Researcher: A phenylalanine on a strand, with aromatic and charged neighbours, marks our site on an acetyltransferase from Proteus mirabilis. The binder is a nanobody.

The target sequence is: MKCLTAIDKSIINNPFYVIDDKKLSIPVASGFLDLKTGFAEAIFTLPECMGKGYAGLILKQLQYEAKQRNFVQLFLDATPNAMLFYLKQGFTVLEEREYYSSLAQANLHCYRMYIDL

The starting nanobody is: QVQLVESGGGLVQAGGSLRLSCAASRRIFRFYEIAWFRQAPGKEREFVAKINWNTGSTTYGDSVKGRFTISRDNAEYLVYLQMDSLKPEDTAVYYCAAGKPLADWGDKAEIDYWGQGTQVTVSS

The predicted pose of the binder on its target:
Amino acid sequence: MKCLTAIDKSIINNPFYVIDDKKLSIPVASGFLDLKTGFAEAIFTLPECMGKGYAGLILKQLQYEAKQRNFVQLFLDATPNAMLFYLKQGFTVLEEREYYSSLAQANLHCYRMYIDL
Amino acid sequence: QVQLVESGGGLVQAGGSLRLSCAASRRIFRFYEIAWFRQAPGKEREFVAKINWNTGSTTYGDSVKGRFTISRDNAEYLVYLQMDSLKPEDTAVYYCAAGKPLADWGDKAEIDYWGQGTQVTVSS
């Protein structure tokens, strides 16, 4: 029913994973590893597919990719509403950050988090 | 507490080589990008090279690309700058620096820690 696909995209060959719903033929979750920084980026799950463990599967695969490259840690920046999810995945909060979002026209908070590999 | 300590500066003839070392605290070495900057007399500090603490990814300033190599010794908490084919214009105080891994390192305002600097003098 679902499919985990590794797509090595042309911007610096970063590993990119997508979970597809086979019945609907649409992607329902995704994420990639930035090989330059060691960050998990663009972690996304369709709202109607949340709570089904898809983001956890993506993160597990990204951890594997980082470990195969001898990274010692995997990092990400979590929104406040996602921080509990990442804590449950074994990530640790390193620091709080602020960034300006032109879409929100405001400074937003995020938490830089890491997991030892 | 001392966070970054440079060593290895000195006098060298043009065409020669020199290796600088930066000793970093464990926390800096583990969680920060480490870079080299330099400042020649009368000039602003100039980015030289950086290395990601986790991935080993490197970036070089255009004026040193192909001549300088940055590397890490994870066991000793050291970052090296190997400088080859030195020119008189490489004469400067070289600084080790550490900053949070951000998308853009172009501004000194994002540097959290600076070393004391080490003098490199290249004679003609």
């Amino acid at each position: 029913m679902k499919c985990l696909t590794a797509i090595d995209k042309s911007i610096i060959n970063n590993p990119f994973y997508v979970i597809d719903d086979k019945k609907l033929s649409i992607p329902v979750a995704s994420g990639f590893l930035d090989l330059k920084t060691g960050f998990a980026e663009a972690i996304f799950t369709l709202p109607e597919c949340m709570g089904k463990g898809y983001a956890g599967l993506i993160l597990k695969q990204l951890q594997y990719e980082a470990k195969q490259r001898n990274f010692v840690q995997l990092f990400l920046d979590a929104t406040p509403n996602a921080m509990l999810f990442y804590l449950k995945q074994g990530f640790t909060v390193l620091e709080e950050r602020e960034y300006y979002s032109s879409l929100a026209q405001a400074n937003l908070h995020c938490y830089r988090m890491y997991i030892d590999l | 507490q001392v966070q970054l300590v440079e060593s290895g500066g000195g006098l060298v003839q043009a065409g020669g080589s020199l290796r600088l070392s930066c000793a970093a605290s464990r926390r800096i070495f583990r969680f920060y990008e480490i870079a080299w900057f330099r400042q020649a007399p009368g000039k602003e500090r100039e980015f030289v090279a950086k290395i990601n603490w986790n991935t080993g990814s490197t970036t070089y300033g255009d004026s040193v690309k192909g001549r300088f190599t940055i590397s890490r010794d994870n066991a000793e908490y050291l970052v090296y700058l190997q400088m080859d084919s030195l020119k008189p214009e490489d004469t400067a105080v070289y600084y080790c620096a550490a900053g949070k891994p951000l998308a853009d390192w172009g501004d000194k305002a994002e540097i959290d820690y600076w070393g004391q600097g080490t003098q490199v003098t290249v004679s003609s």

Modeller: Every structure and binding outcome here is computed, not measured. Numbering runs sequentially along each chain, with no antibody scheme. The starting design, our first incumbent, has no reliable placement on the target.

Researcher: Are F31Y in CDR1 and W105F in CDR3, together, bad news for binding?

Modeller: Yes, predicted binding suffers. Neither design docks convincingly, so contacts offer no explanation, and neither substitution can be blamed alone. Both are dropped.

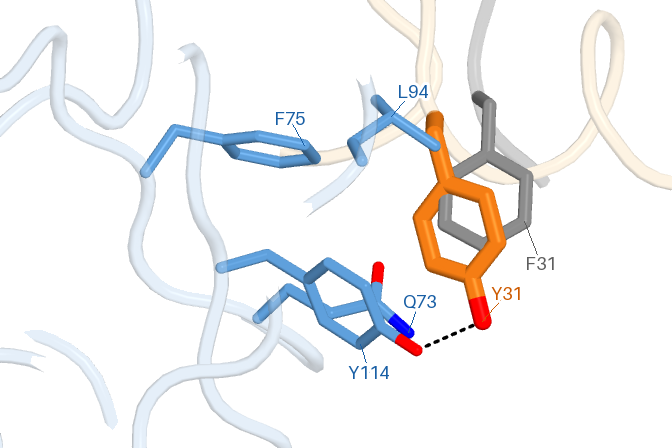
F31Y is shown with the old side chain gray, the new one orange, and target Phe75, Leu94 and Tyr114 blue. Only one of the repeated predictions is pictured each time, with dashes for its possible hydrogen bonds; a bond that most other predictions lack is treated as absent in the text.

Researcher: Would the P101Y variant, in CDR3, be preferred over the incumbent?

Modeller: Yes, it is predicted to bind better and becomes the incumbent. A definite pose emerges, with the binder's Tyr101 against target Phe39 and Phe75. The ring plausibly suits that aromatic patch, though removing proline may also free the loop.

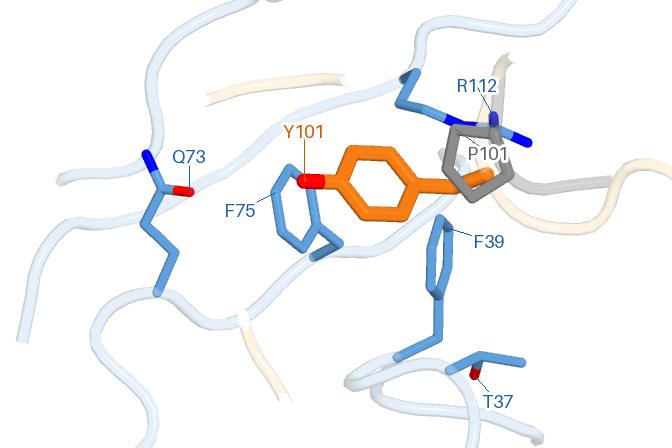
P101Y is shown with target Phe39, Phe75 and Arg112.

Researcher: Does F31M, in CDR1, hurt binding?

Modeller: Yes, it badly hurts predicted binding. The binder's Phe31 nestles against target Phe75, Leu94 and Tyr114, whereas methionine leaves the pose uncertain. A flexible hydrophobic chain may be a poor replacement for a flat ring here.

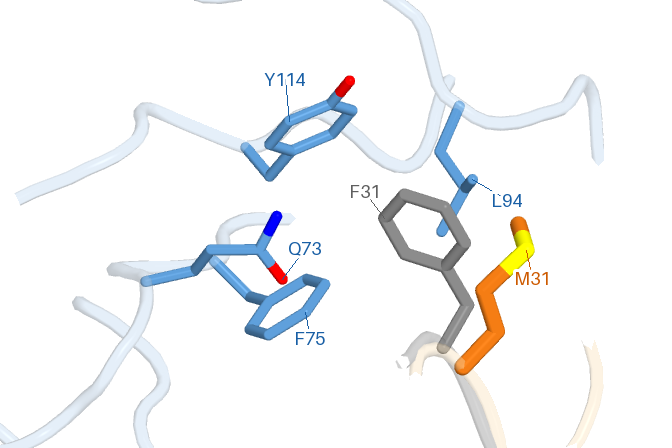
F31M is shown with target Phe75, Leu94 and Tyr114.

Researcher: What follows from N52D in CDR2?

Modeller: Decline, and a steep one in predicted binding. The binder's Asn52 only grazes target Lys36 and Thr37, yet the aspartate variant has no dependable pose despite the nearby positive charge. Such light contacts don't explain the loss.

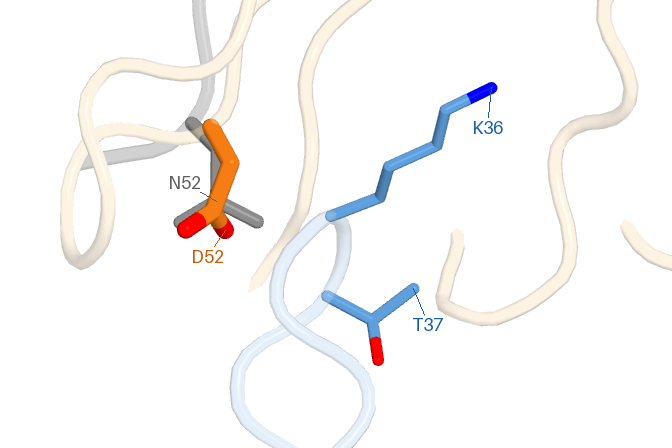
N52D is shown with target Lys36 and Thr37.

Researcher: Is N52S, at the same position, bad news?

Modeller: Yes, predicted binding suffers greatly. Serine is small and neutral, but the pose is lost again, so charge cannot explain both results. Beyond brushing target Lys36 and Thr37, the asparagine may help shape CDR2.

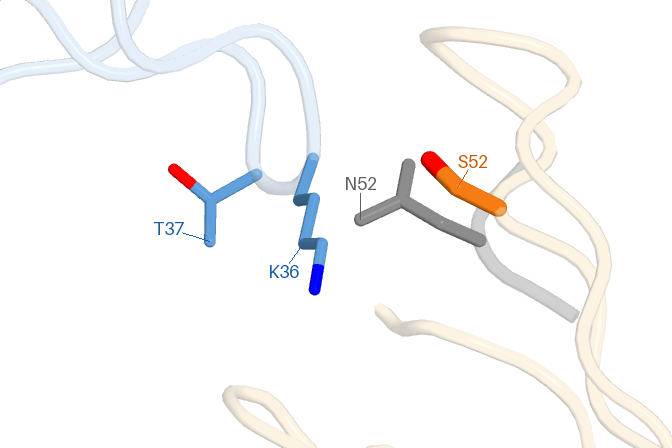
N52S is shown with target Lys36 and Thr37.

Researcher: Would F31Y on its own be preferred over the incumbent?

Modeller: No, the incumbent is predicted to bind far better. Tyrosine adds only a hydroxyl to this CDR1 ring, yet the nanobody no longer docks reliably. Where phenylalanine meets target Phe75, Leu94 and Tyr114, that hydroxyl may lack room or a hydrogen-bond partner.

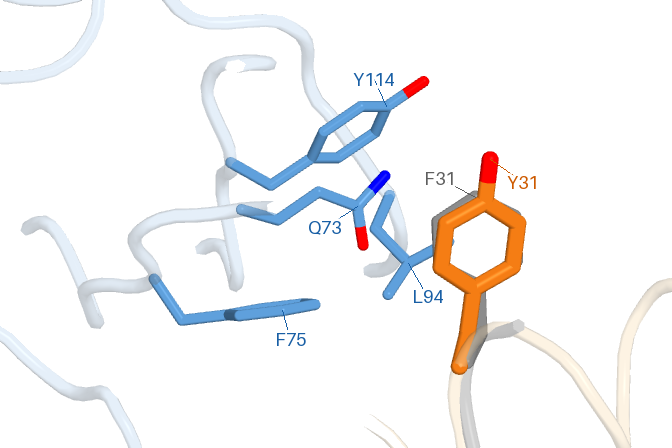
F31Y is shown with target Phe75, Leu94 and Tyr114.

Researcher: Does F31R hurt binding?

Modeller: No, predicted binding is essentially unchanged. Arginine gives up the ring's packing and merely skims target Leu94, while the binder's Arg30 loses its salt bridge to target Asp116. However, binder Tyr101 gains a hydrogen bond to the backbone of target Thr37, and binder Glu110 gains a salt bridge to target Arg97. These gains may offset the losses. The incumbent keeps Phe31.

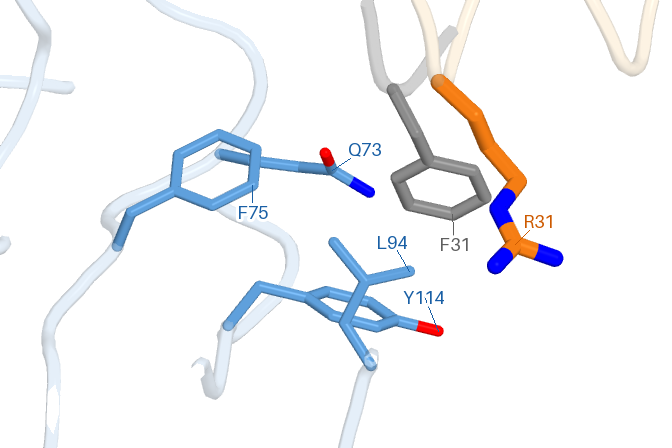
F31R is shown with target Phe75, Leu94 and Tyr114.

Researcher: What effect does K100N in CDR3 have on binding?

Modeller: None, to judge by the prediction. The binder's Lys100 forms a salt bridge with target Glu95 but lies near the like charge of target Arg97. Asparagine instead rests against that arginine and hydrogen-bonds to target Arg112. It looks like an even trade, and lysine stays.

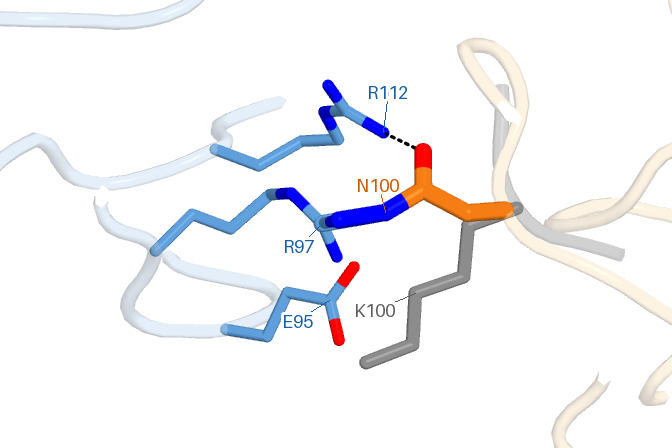
K100N is shown with target Glu95, Arg97 and Arg112.

Researcher: Is N54T, in CDR2, bad news for binding?

Modeller: Yes, predicted binding falls sharply. The binder's Asn54 lies against target Phe71 and Gln73 and hydrogen-bonds to the target backbone at Val72 and Gln73. With threonine there is no settled pose. Its shorter, branched side chain probably cannot reproduce the amide's fit along that strand.

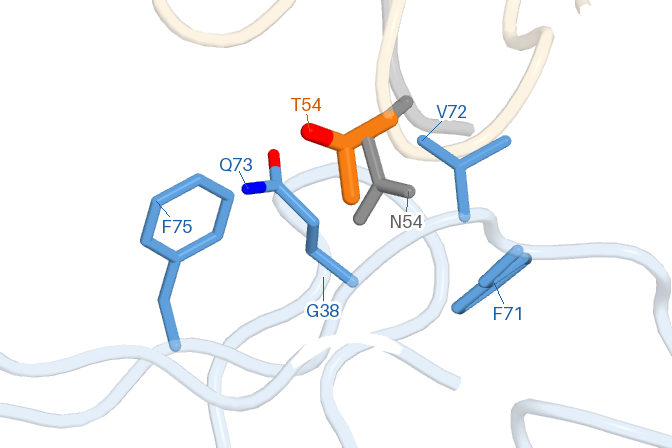
N54T is shown with target Phe71, Val72 and Gln73.

Researcher: Would the CDR2 variant N52T be preferred for engaging the target?

Modeller: No, the incumbent is expected to bind much better. Asparagine's faint contact with target Lys36 and Thr37 again gives way to an uncertain placement. With aspartate, serine and threonine all costly, a role in loop shape seems plausible, though unproven.

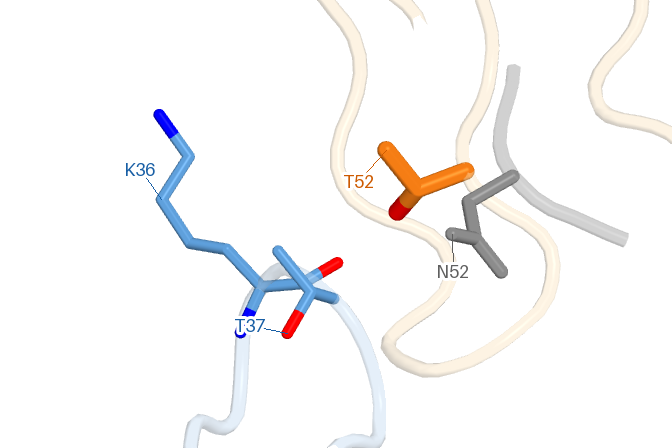
N52T is shown with target Lys36 and Thr37, the variant laid onto the earlier design's pose.

Researcher: Does T55V, also in CDR2, hurt binding?

Modeller: Yes, it hurts predicted binding. The binder's Thr55 sits against target Lys36 and Phe71 and hydrogen-bonds to that lysine's backbone. Valine has a similar shape without the hydroxyl, and its variant lacks a clear pose, suggesting that the polar group matters.

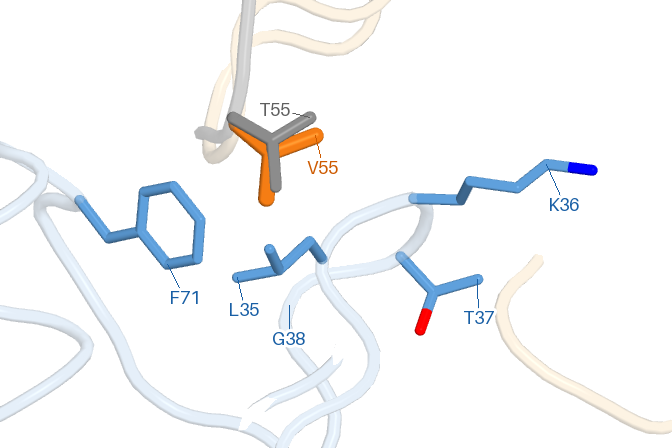
T55V is shown with target Lys36, Thr37 and Phe71.

Researcher: Give me a verdict on the binding consequence of R27E in CDR1.

Modeller: None, or essentially none, as modelled. The binder's Arg27 hardly reaches target Leu94, and glutamate makes no lasting contact. This position seems peripheral enough to tolerate charge reversal. The incumbent stands.

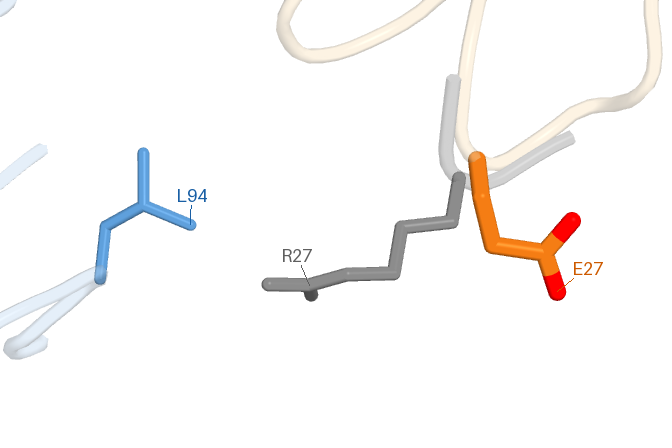
R27E is shown with target Leu94.

Researcher: Is N54G, back in CDR2, bad news?

Modeller: Yes, predicted binding suffers heavily, and no trustworthy pose remains. Glycine removes the side chain that lies along target Phe71 and Gln73, and may loosen the loop that bonds to the target's backbone. As with threonine, the result suggests a specific fit for asparagine.

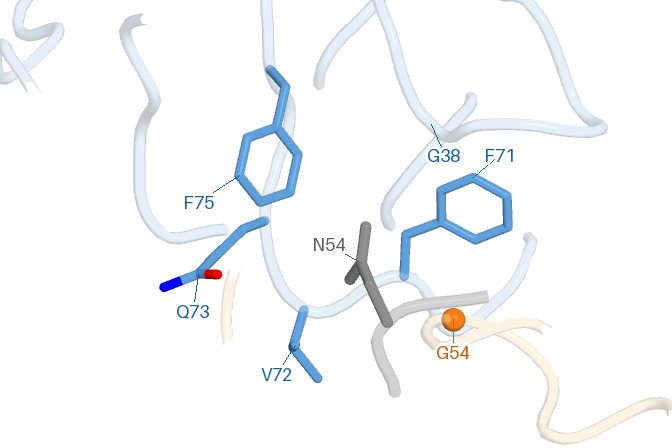
N54G is shown with target Phe71, Val72 and Gln73.

Researcher: Would F31L, in CDR1, be preferred over the incumbent?

Modeller: No, the incumbent has far better predicted binding. Leucine yields no secure placement against target Phe75, Leu94 and Tyr114. Hydrophobicity alone appears insufficient: the only tolerated replacement tried, arginine, comes with new contacts elsewhere.

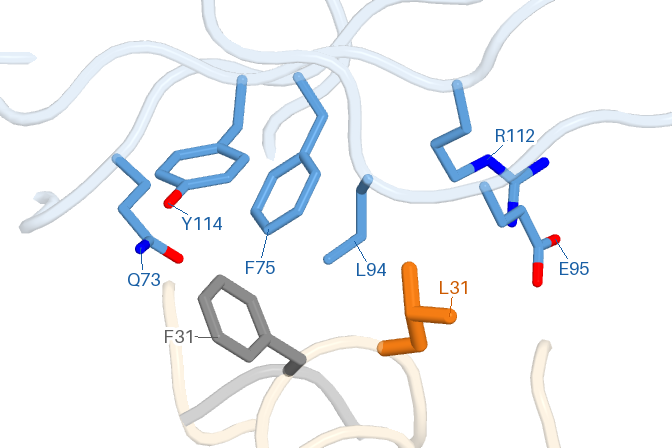
F31L is shown with target Phe75, Leu94 and Tyr114.

Researcher: Does combining W53S and S57Y in CDR2 hurt binding?

Modeller: No, it helps predicted binding, and both substitutions enter the incumbent. The binder's Trp53 leans on target Val72, while serine there makes no consistent contact. Binder Tyr57 keeps Ser57's contact with target Lys36 and also reaches target Ile12, and binder Tyr101 now meets target Thr37. Extra reach at one position or less bulk at the other could help, but no variant separates them.

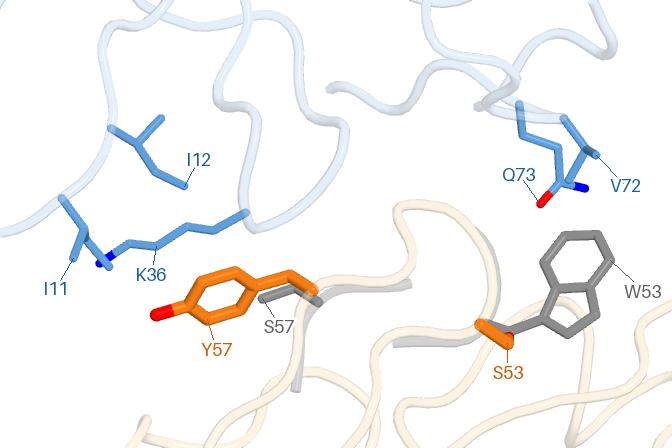
W53S and S57Y are shown with target Ile12, Lys36 and Val72.

Researcher: What comes of L102E in CDR3?

Modeller: Improvement, in predicted binding, so this variant becomes the incumbent. The binder's Leu102 has no stable target contact, whereas glutamate forms salt bridges with target Arg97 and Arg112. Placing an acid beside this basic pair probably accounts for the gain.

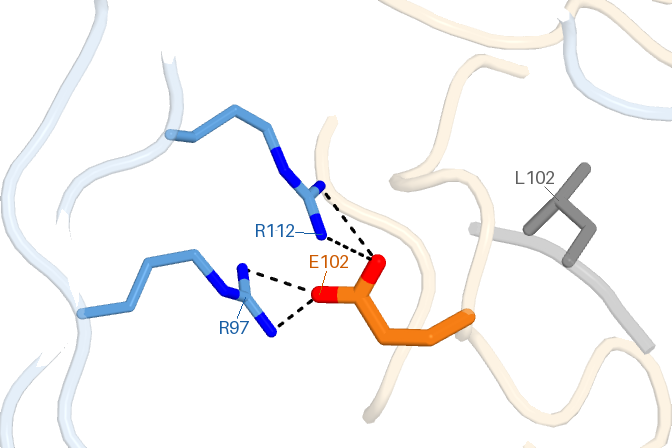
L102E is shown with target Arg97 and Arg112, the old binder laid onto the new pose.

Researcher: Are K100Y and Y101P together, in CDR3, bad news?

Modeller: No, the news is neutral for predicted binding, and neither is kept. The binder's Tyr100 replaces lysine's salt bridge and nearby repulsion with packing and hydrogen bonds to target Glu95 and Arg97. Binder Pro101 touches target Thr37, giving up tyrosine's contacts with target Phe39 and Arg112. A gain may balance a loss, but the pair cannot establish that.

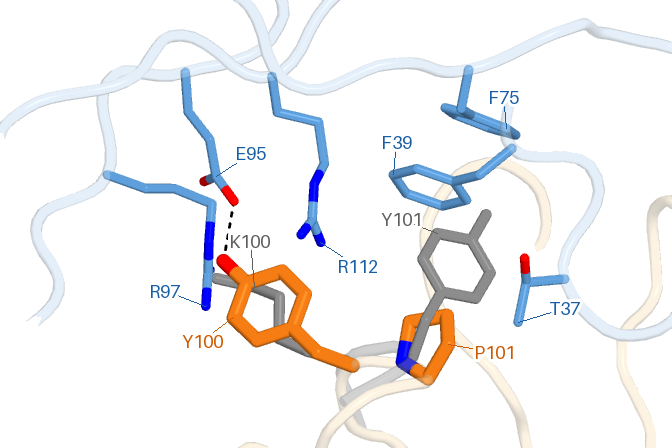
K100Y and Y101P are shown with target Thr37, Phe39, Glu95, Arg97 and Arg112.

Researcher: Which design is best overall?

Modeller: The one carrying W53S, S57Y, P101Y and L102E. It has a confidently modelled interface and far better predicted binding than the start.

Its sequence is: QVQLVESGGGLVQAGGSLRLSCAASRRIFRFYEIAWFRQAPGKEREFVAKINSNTGYTTYGDSVKGRFTISRDNAEYLVYLQMDSLKPEDTAVYYCAAGKYEADWGDKAEIDYWGQGTQVTVSS

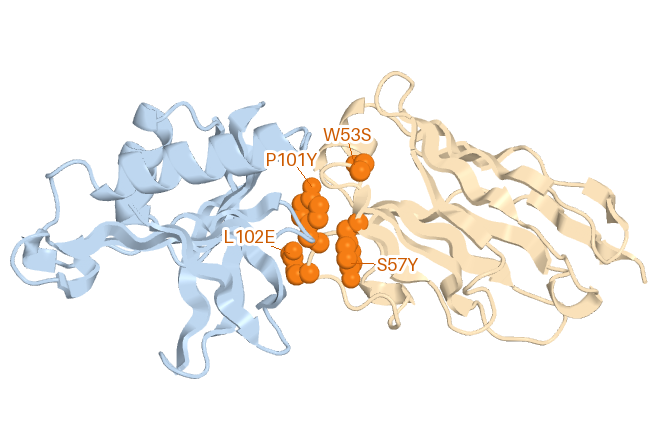
The final complex is shown with the target pale blue, the binder pale orange, and side chains that differ from the start as orange spheres.

Researcher: What does this target want from a binder?

Modeller: In CDR1, the predictions favor Phe31 against target Phe75, Leu94 and Tyr114, with binder Arg30 pairing with target Asp116. In CDR2, they favor small polar residues that bond to the target's backbone: Asn54 at target Val72 and Gln73, and Thr55 at target Lys36. They also favor keeping the binder's Asn52 and taking Ser53 and Tyr57 together.

In CDR3, they favor an acid at 102 for target Arg97 and Arg112, and tyrosine at 101 near target Phe39, although proline there does about as well alongside binder Tyr100. Position 100 accepts lysine or asparagine.

The substitutions to avoid, on these predictions, are methionine, leucine or tyrosine at binder position 31, aspartate, serine or threonine at 52, threonine or glycine at 54, and valine at 55. At these positions, even a conservative-looking change can cost the modelled pose.